# Side-chain substitutions in a minibinder against GreA

The target is transcription elongation factor GreA from Thermoleophilia bacterium.

Target sequence: MQNDTLLTPEGLEALRTELEELQSKRPAMAAKIKSARELGDLKENAEYHAAKEEQGFLETRIKVIENQLRTAKVVEVTSSDRVTVGSTVVVREAGGPEETWTVTGTAEADPLENKVSYESPIGSALMDASVGDTVEVQLPRGTMHLELVKID

Starting binder sequence: MSERERELLEKMEENKEKIKKAIPFQAAEIMYSFFEEGREKGLLDLVVEFFEEVLDELAEENPRAYERMLELFIQYAEEALEEEQ

The two are predicted to dock like this:
Amino acid sequence: MQNDTLLTPEGLEALRTELEELQSKRPAMAAKIKSARELGDLKENAEYHAAKEEQGFLETRIKVIENQLRTAKVVEVTSSDRVTVGSTVVVREAGGPEETWTVTGTAEADPLENKVSYESPIGSALMDASVGDTVEVQLPRGTMHLELVKID
Amino acid sequence: MSERERELLEKMEENKEKIKKAIPFQAAEIMYSFFEEGREKGLLDLVVEFFEEVLDELAEENPRAYERMLELFIQYAEEALEEEQ
């Protein structure tokens, strides 16, 4: 369990696809840096320095994904009475409307589509919860309480 | 504007109305996600500016949503700035 990256099968494939896309950008990035170097004095060349910064972010993202794939543990959704990675749940804040969310791996998260990482504030609070629990979500300066209404 | 910048800005702008209608726990998760992406991509200023725009619009359109969104925004923005120190 130490340092595992929990993923659904769909999340694993999404990471592989993203890795391929990023790797495919390496030649264009190298060309961009080469072109910027040919503009002259590198010390004062803003285009060169911007391209090098972009390369740094590209390579960092590649390393993160490679590590996630190396430590991946694919989990299956179960019809359990406790929240796991892959679970779809119904939650609400007291006095508020019900919302349906899916707990995912970090690479799969998209809160705009109601998918939360098991590592996010809400996702981590929901892990291992049972229907009827009120979970405490940690915010930077305080907490929020959600009721787990249903596990689908 | 870099491709990183364009992609993030487009995602945020395309979803602005949904973000403005997010209930508080959705808003917290959305902010967590965008601030994390902003930090990872070196685009925190872009994320901050976007949510300031959202807040300006909410102040006029839905004052209750404004107050709750502002409370979350201050927390996440302060945390992000402290981490850059």

All structures and binding outcomes here are computed by a model, not measured.

## Ile23 to Leu and Phe25 to Leu

Together, these substitutions are predicted to strengthen binding, and the variant becomes the reference, the design on which further changes are made. In a binder loop, Leu23 keeps its predecessor's contact with target Glu99. In helix 2, Leu25 gives up the phenyl ring's contacts with target Val91 and Trp101 but still meets Glu99, Ile122, Met144 and Leu146. This largely hydrophobic patch may prefer a smaller aliphatic group, though either substitution could be responsible.

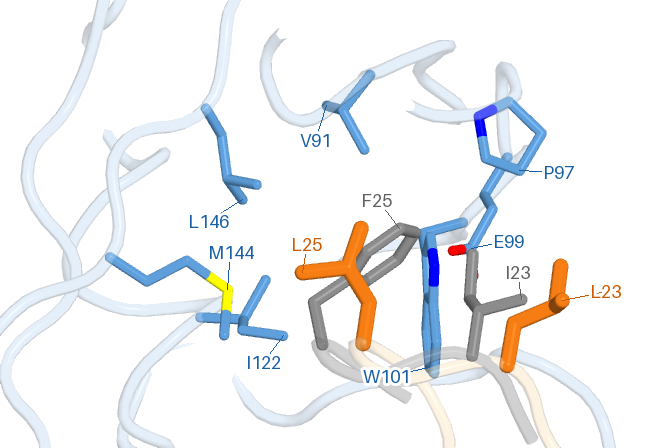
Phe25 to Leu and Ile23 to Leu, with old side chains gray, new ones orange and target residues, including Glu99, Trp101 and Leu146, blue. The close-ups each come from a single predicted structure, whose polar contacts are dashed; the description keeps to bonds found in a majority of the models.

## Ser33 to Asp, Gly42 to Gln and Ile74 to Val

Computed binding goes down sharply, and the model cannot place this variant reliably. In the reference, binder Ser33 rests on target Pro111, Gly42 grazes target Phe57, and Ile74 has no lasting partner. A charged aspartate beside the nonpolar proline ring is one plausible cause.

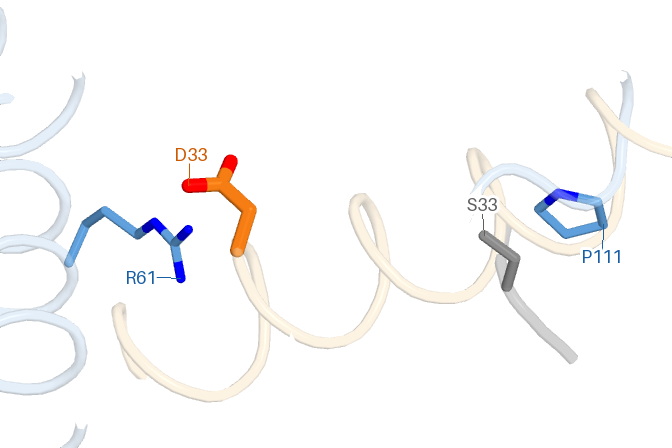
Ser33 to Asp near target Arg61 and Pro111, with the variant overlaid on the reference pose.

## Tyr32 to Phe and Glu71 to Arg

By the model, this variant is far less likely to bind, and no dependable pose emerges. Binder Tyr32 had lain against target Ser120 and Pro121, while Glu71 in helix 4 made no stable contact. Removing the tyrosine hydroxyl or reversing the charge could each matter; the contacts do not say which.

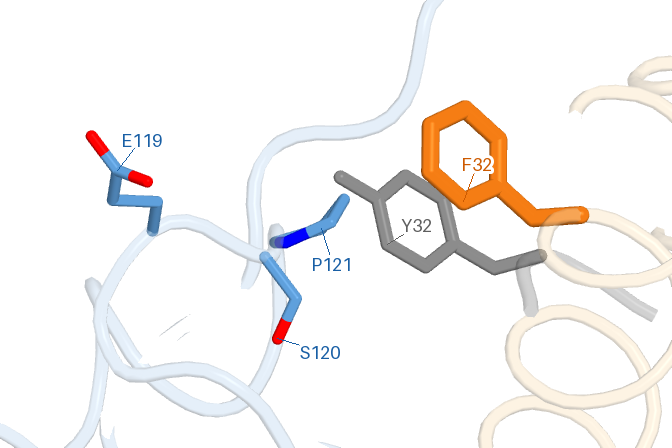
Tyr32 to Phe beside target Glu119, Ser120 and Pro121.

## Leu25 to Ile, Gln75 to Asn and Glu82 to Arg

This combination is expected to enhance affinity greatly, and all three substitutions enter the reference. Ile25 trades target Ile122 and Met144 for Val91 and Arg92, while keeping Glu99 and Leu146. The backbones of binder Ile25 and Gln26 now hydrogen-bond to target Glu99, and binder Pro24 meets target Pro97. Isoleucine branches closer to the backbone than leucine, which may seat the start of helix 2 better against the target's strands.

In helix 4, the shorter Asn75 preserves the contacts with target Pro140 and Arg141, including a hydrogen bond to the latter's backbone. Binder Arg82 only brushes that arginine. The rearrangement suggests a role for position 25, but its effect is not isolated.

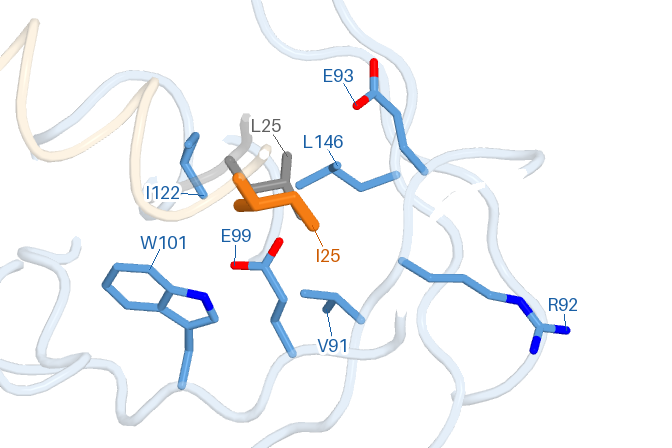
Leu25 to Ile among target Val91, Arg92, Glu99 and Leu146.

## Glu3 to Leu, Arg4 to Ala and Ile74 to Leu

Predicted binding is essentially unchanged, so the reference stays. Helix 1 loses the salt bridges from Glu3 to target Lys25 and from Arg4 to target Glu54, along with packing against target Phe57. Binder position 74 remains without a steady partner. These ion pairs may contribute little, as often happens where water competes for charged groups.

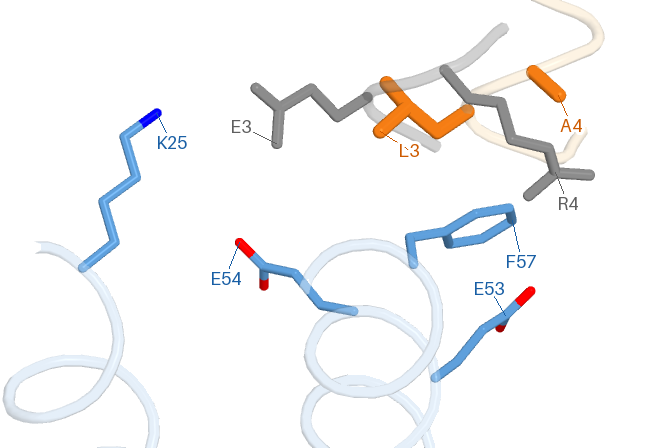
Arg4 to Ala and Glu3 to Leu near target Lys25, Glu54 and Phe57.

## Arg4 to Ala and Glu79 to Ile

The model finds this variant about as likely to bind as the reference, and it is not adopted. Ala4 again lacks the arginine's contacts with target Glu54 and Phe57. Ile79 sits against target Pro140 as the glutamate did, suggesting that this contact needs side-chain carbons more than a charge.

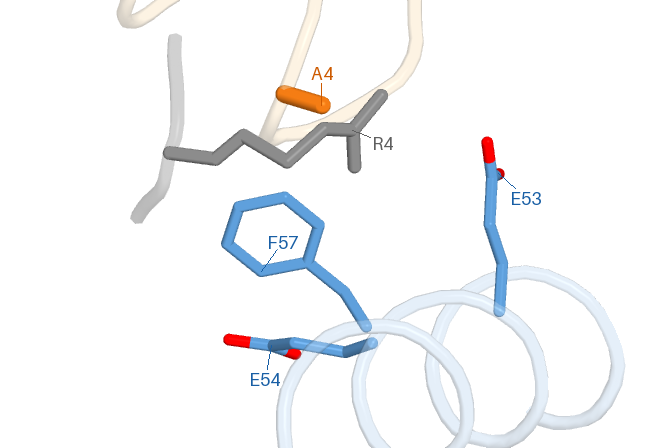
Arg4 to Ala beside target Glu53, Glu54 and Phe57.

## Glu3 to Leu and Ile74 to Leu

Computed binding holds level, and the reference is retained. Leu3 cannot form the salt bridge to target Lys25 and only skims target Glu54, while binder Leu74 finds no regular partner. The outcome is similar with or without Arg4, further evidence that the start of helix 1 is tolerant.

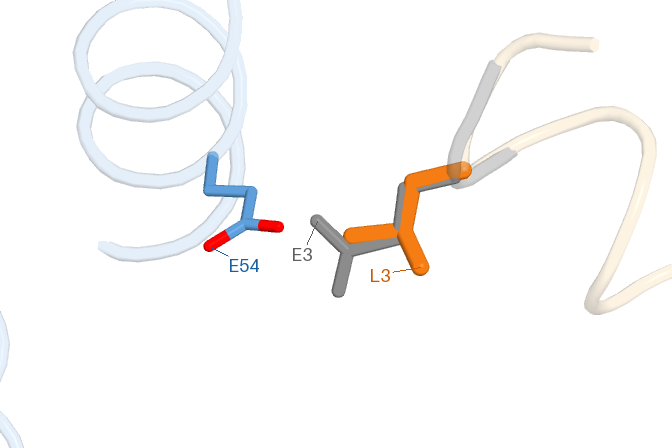
Glu3 to Leu near target Glu54, with the reference binder overlaid on the new pose.

## Pro24 to Ser, Glu40 to Lys and Arg68 to Phe

These substitutions are predicted to weaken binding severely. Ser24 loses the proline's contact with target Pro97, and Phe68 exchanges a salt bridge to target Glu93 for a glancing touch on Arg141. Binder position 40 grazes target Phe57 with either charge. Binder Ile25 also leaves target Val91 and Arg92, so the rigid proline, the salt bridge or both may help position helix 2.

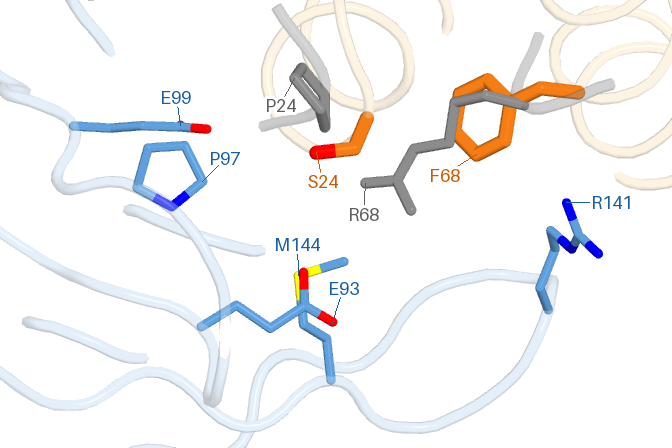
Pro24 to Ser and Arg68 to Phe with target Glu93, Pro97 and Arg141.

## Glu3 to Leu and Leu72 to Phe

The pair is expected to reduce affinity. Leu3 again drops the bridge to target Lys25, while Phe72 reaches target Met144, a contact the leucine lacked. Since Leu3 was tolerated earlier, the bulky ring in helix 4 is the likelier cause, although its new contact does not explain the decline.

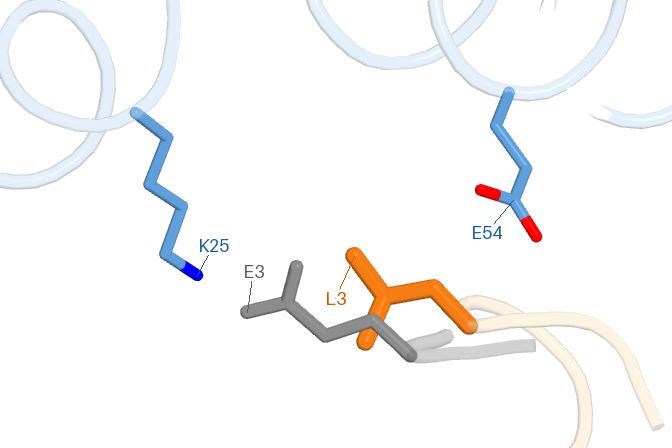
Glu3 to Leu near target Lys25 and Glu54.

## Lys18 to Ile, Glu29 to Tyr and Asn75 to Trp

Computed binding falls steeply, leaving no trustworthy pose. In the reference, binder Lys18 hydrogen-bonds to the backbone of target Leu112 and pairs with Glu113. Binder Glu29 hydrogen-bonds to target Ser120, and Asn75 to the backbone of target Arg141. Hydrophobic or bulky replacements probably disrupt these directional interactions, though their separate costs are unknown.

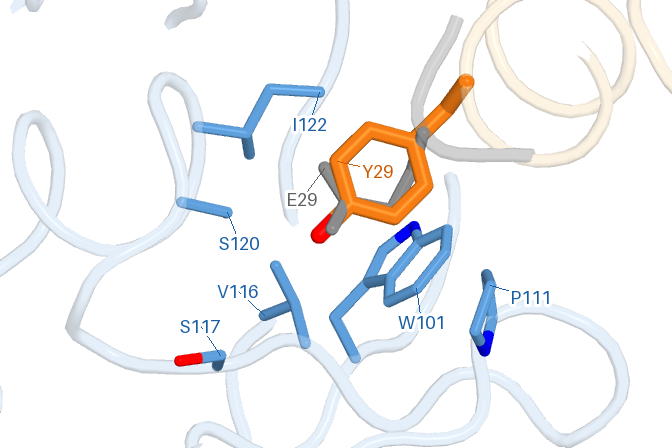
Glu29 to Tyr near target Trp101, Val116 and Ser120, with the variant overlaid on the reference pose.

## Glu40 to Tyr and Asn75 to Asp

This variant is less likely to bind, by the model. Tyr40, like the glutamate, hardly reaches target Phe57. Asp75 still lies against target Pro140 and Arg141, but a salt bridge to the arginine replaces the hydrogen bond to its backbone. Aspartate lacks the amide's hydrogen-bond donor, and the new ion pair may not compensate.

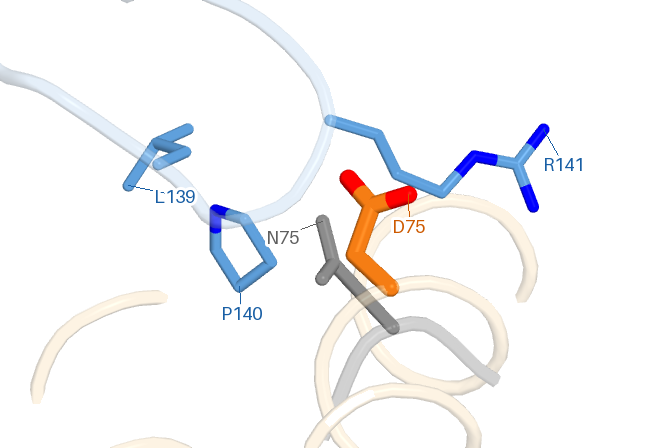
Asn75 to Asp beside target Leu139, Pro140 and Arg141.

## Ile25 to Ala and Tyr32 to Leu

Weaker binding is predicted for this pair. Ala25 keeps its backbone hydrogen bond to target Glu99 and touches Met144, but loses the packing against Val91, Arg92, Glu99 and Leu146. A methyl group is probably too small for this patch. Binder Leu32 keeps target Pro121 and swaps Ser120 for Pro140, while binder Tyr76 loses that proline and Asn75 loses its hydrogen bond. Either site could account for the result.

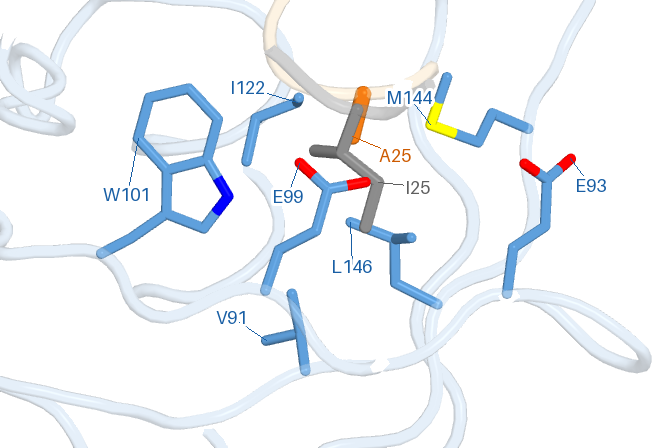
Ile25 to Ala among target Val91, Glu99, Met144 and Leu146.

## Arg4 to Phe, Gln26 to Ser and Tyr76 to Leu

The model expects a large reduction in affinity. Phe4 retains target Phe57 but not Glu54, and Leu76 still meets target Pro140. Ser26 stays against target Trp101 and adds a hydrogen bond to Glu99, yet loses the one to the backbone of Pro111. Because binder position 4 tolerated alanine, the shorter reach at 26 or reduced bulk at 76 seems the more likely cause.

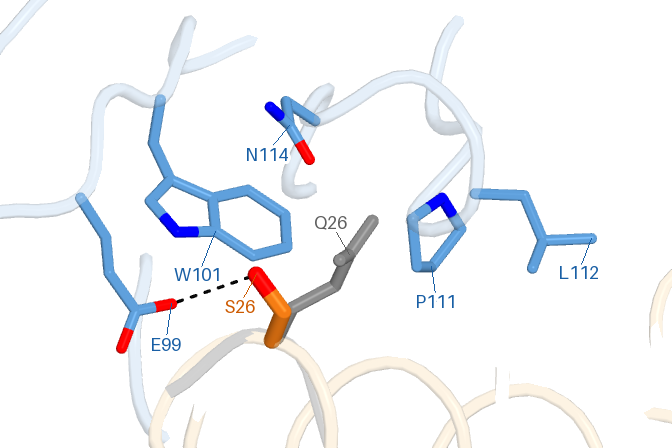
Gln26 to Ser near target Glu99, Trp101 and Pro111.

## Leu23 to His, Gln26 to Arg and Arg68 to Tyr

Binding becomes far less likely, by the model, and the pose shifts. His23 only skims target Glu99, where leucine packed, and Tyr68 loses the salt bridge to target Glu93. Arg26 gains a salt bridge to target Glu99 and a hydrogen bond to Asn114, but its backbone no longer bonds to Glu99. The new polar contacts apparently cannot offset the altered fit.

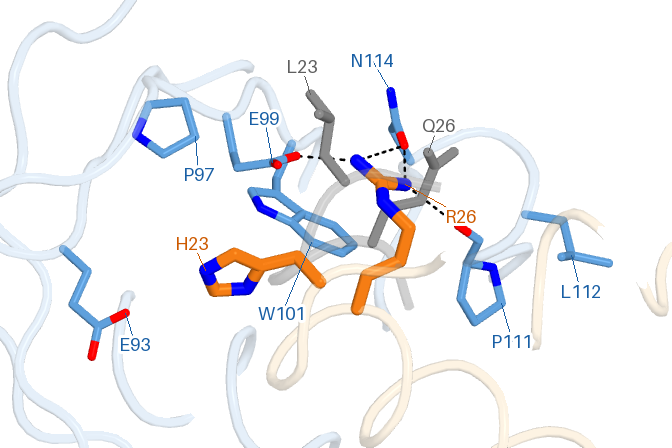
Gln26 to Arg and Leu23 to His near target Glu93, Glu99, Trp101 and Asn114.

## Gly42 to Lys and Asn75 to Phe

Computed binding drops by a wide margin. Lys42 loses the glycine's faint contact with target Phe57 and may strain the binder loop. Phe75 keeps target Pro140 but loses both packing and hydrogen bonding with Arg141. As with aspartate and tryptophan, removing the amide at binder position 75 accompanies a poorer prediction, though always alongside other substitutions.

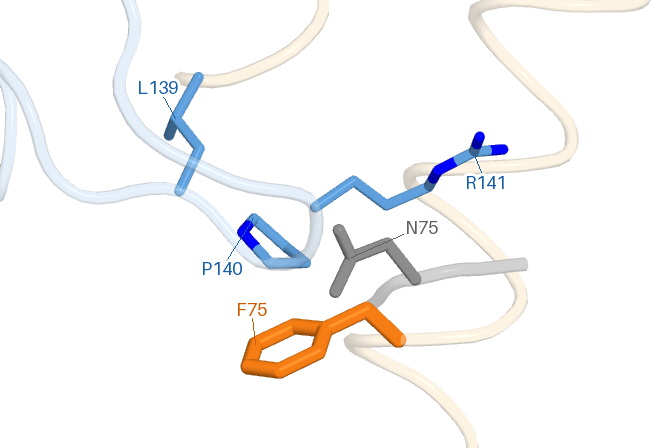
Asn75 to Phe beside target Leu139, Pro140 and Arg141.

## Lys18 to Arg and Ile25 to Leu

These changes are predicted to weaken binding. Arg18 reproduces the lysine's interactions with target Leu112 and Glu113. Leu25 keeps the backbone hydrogen bond to target Glu99 but moves from Val91 and Arg92 back to Ile122 and Met144. With the contacts of binder position 18 preserved, side-chain shape at 25 is the likelier explanation.

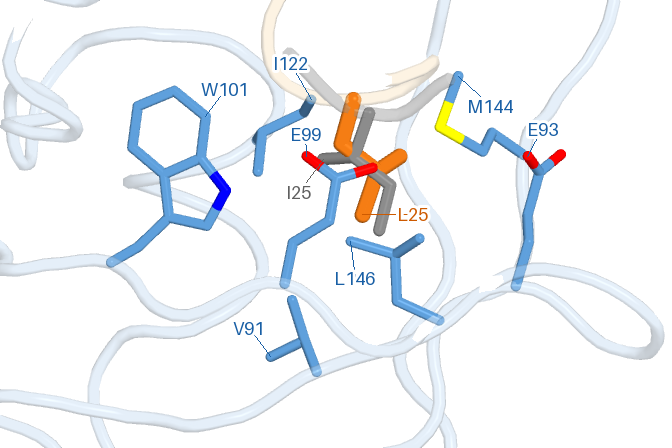
Ile25 to Leu among target Val91, Glu99, Ile122 and Met144.

## The final design and what GreA wants from a binder

The best design carries Ile23 to Leu, Phe25 to Ile, Gln75 to Asn and Glu82 to Arg. By the model, it is far more likely to bind than the starting design.

Final binder sequence: MSERERELLEKMEENKEKIKKALPIQAAEIMYSFFEEGREKGLLDLVVEFFEEVLDELAEENPRAYERMLELFINYAEEALREEQ

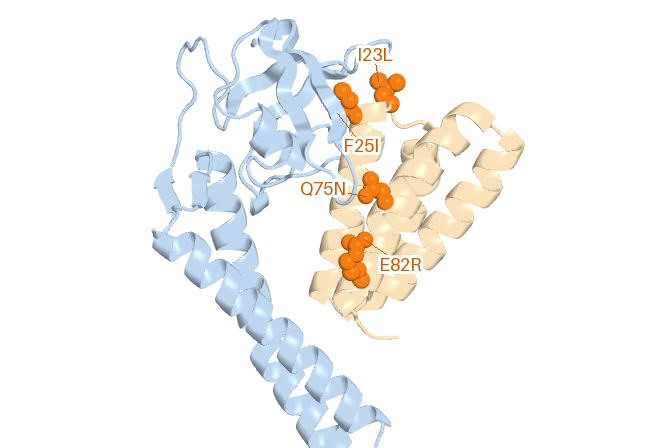
The final complex, with the target pale blue, the binder pale orange and side chains that differ from the start as orange spheres.

The predictions favor an interface centered on binder helix 2, although substitutions came in groups and each preference is an inference. Position 25 suits a medium-sized, beta-branched hydrophobic residue against target Val91, Arg92 and Leu146. Around it, the favored residues are Pro24 against target Pro97, Gln26 bridging target Glu99 and Pro111, and Glu29 and Tyr32 at target Ser120.

On the flanks, the model prefers a neutral amide at binder position 75 for the backbone of target Arg141, arginine at 68 for target Glu93, and lysine at 18 for target Leu112 and Glu113. Binder positions 3, 4, 74 and 79 appear more permissive.

The predictions argue against shrinking positions 25 or 26, placing aromatic rings at 29, 68, 72 or 75, and putting aspartate at 33 or 75. They also discourage trading a backbone hydrogen bond for a new salt bridge.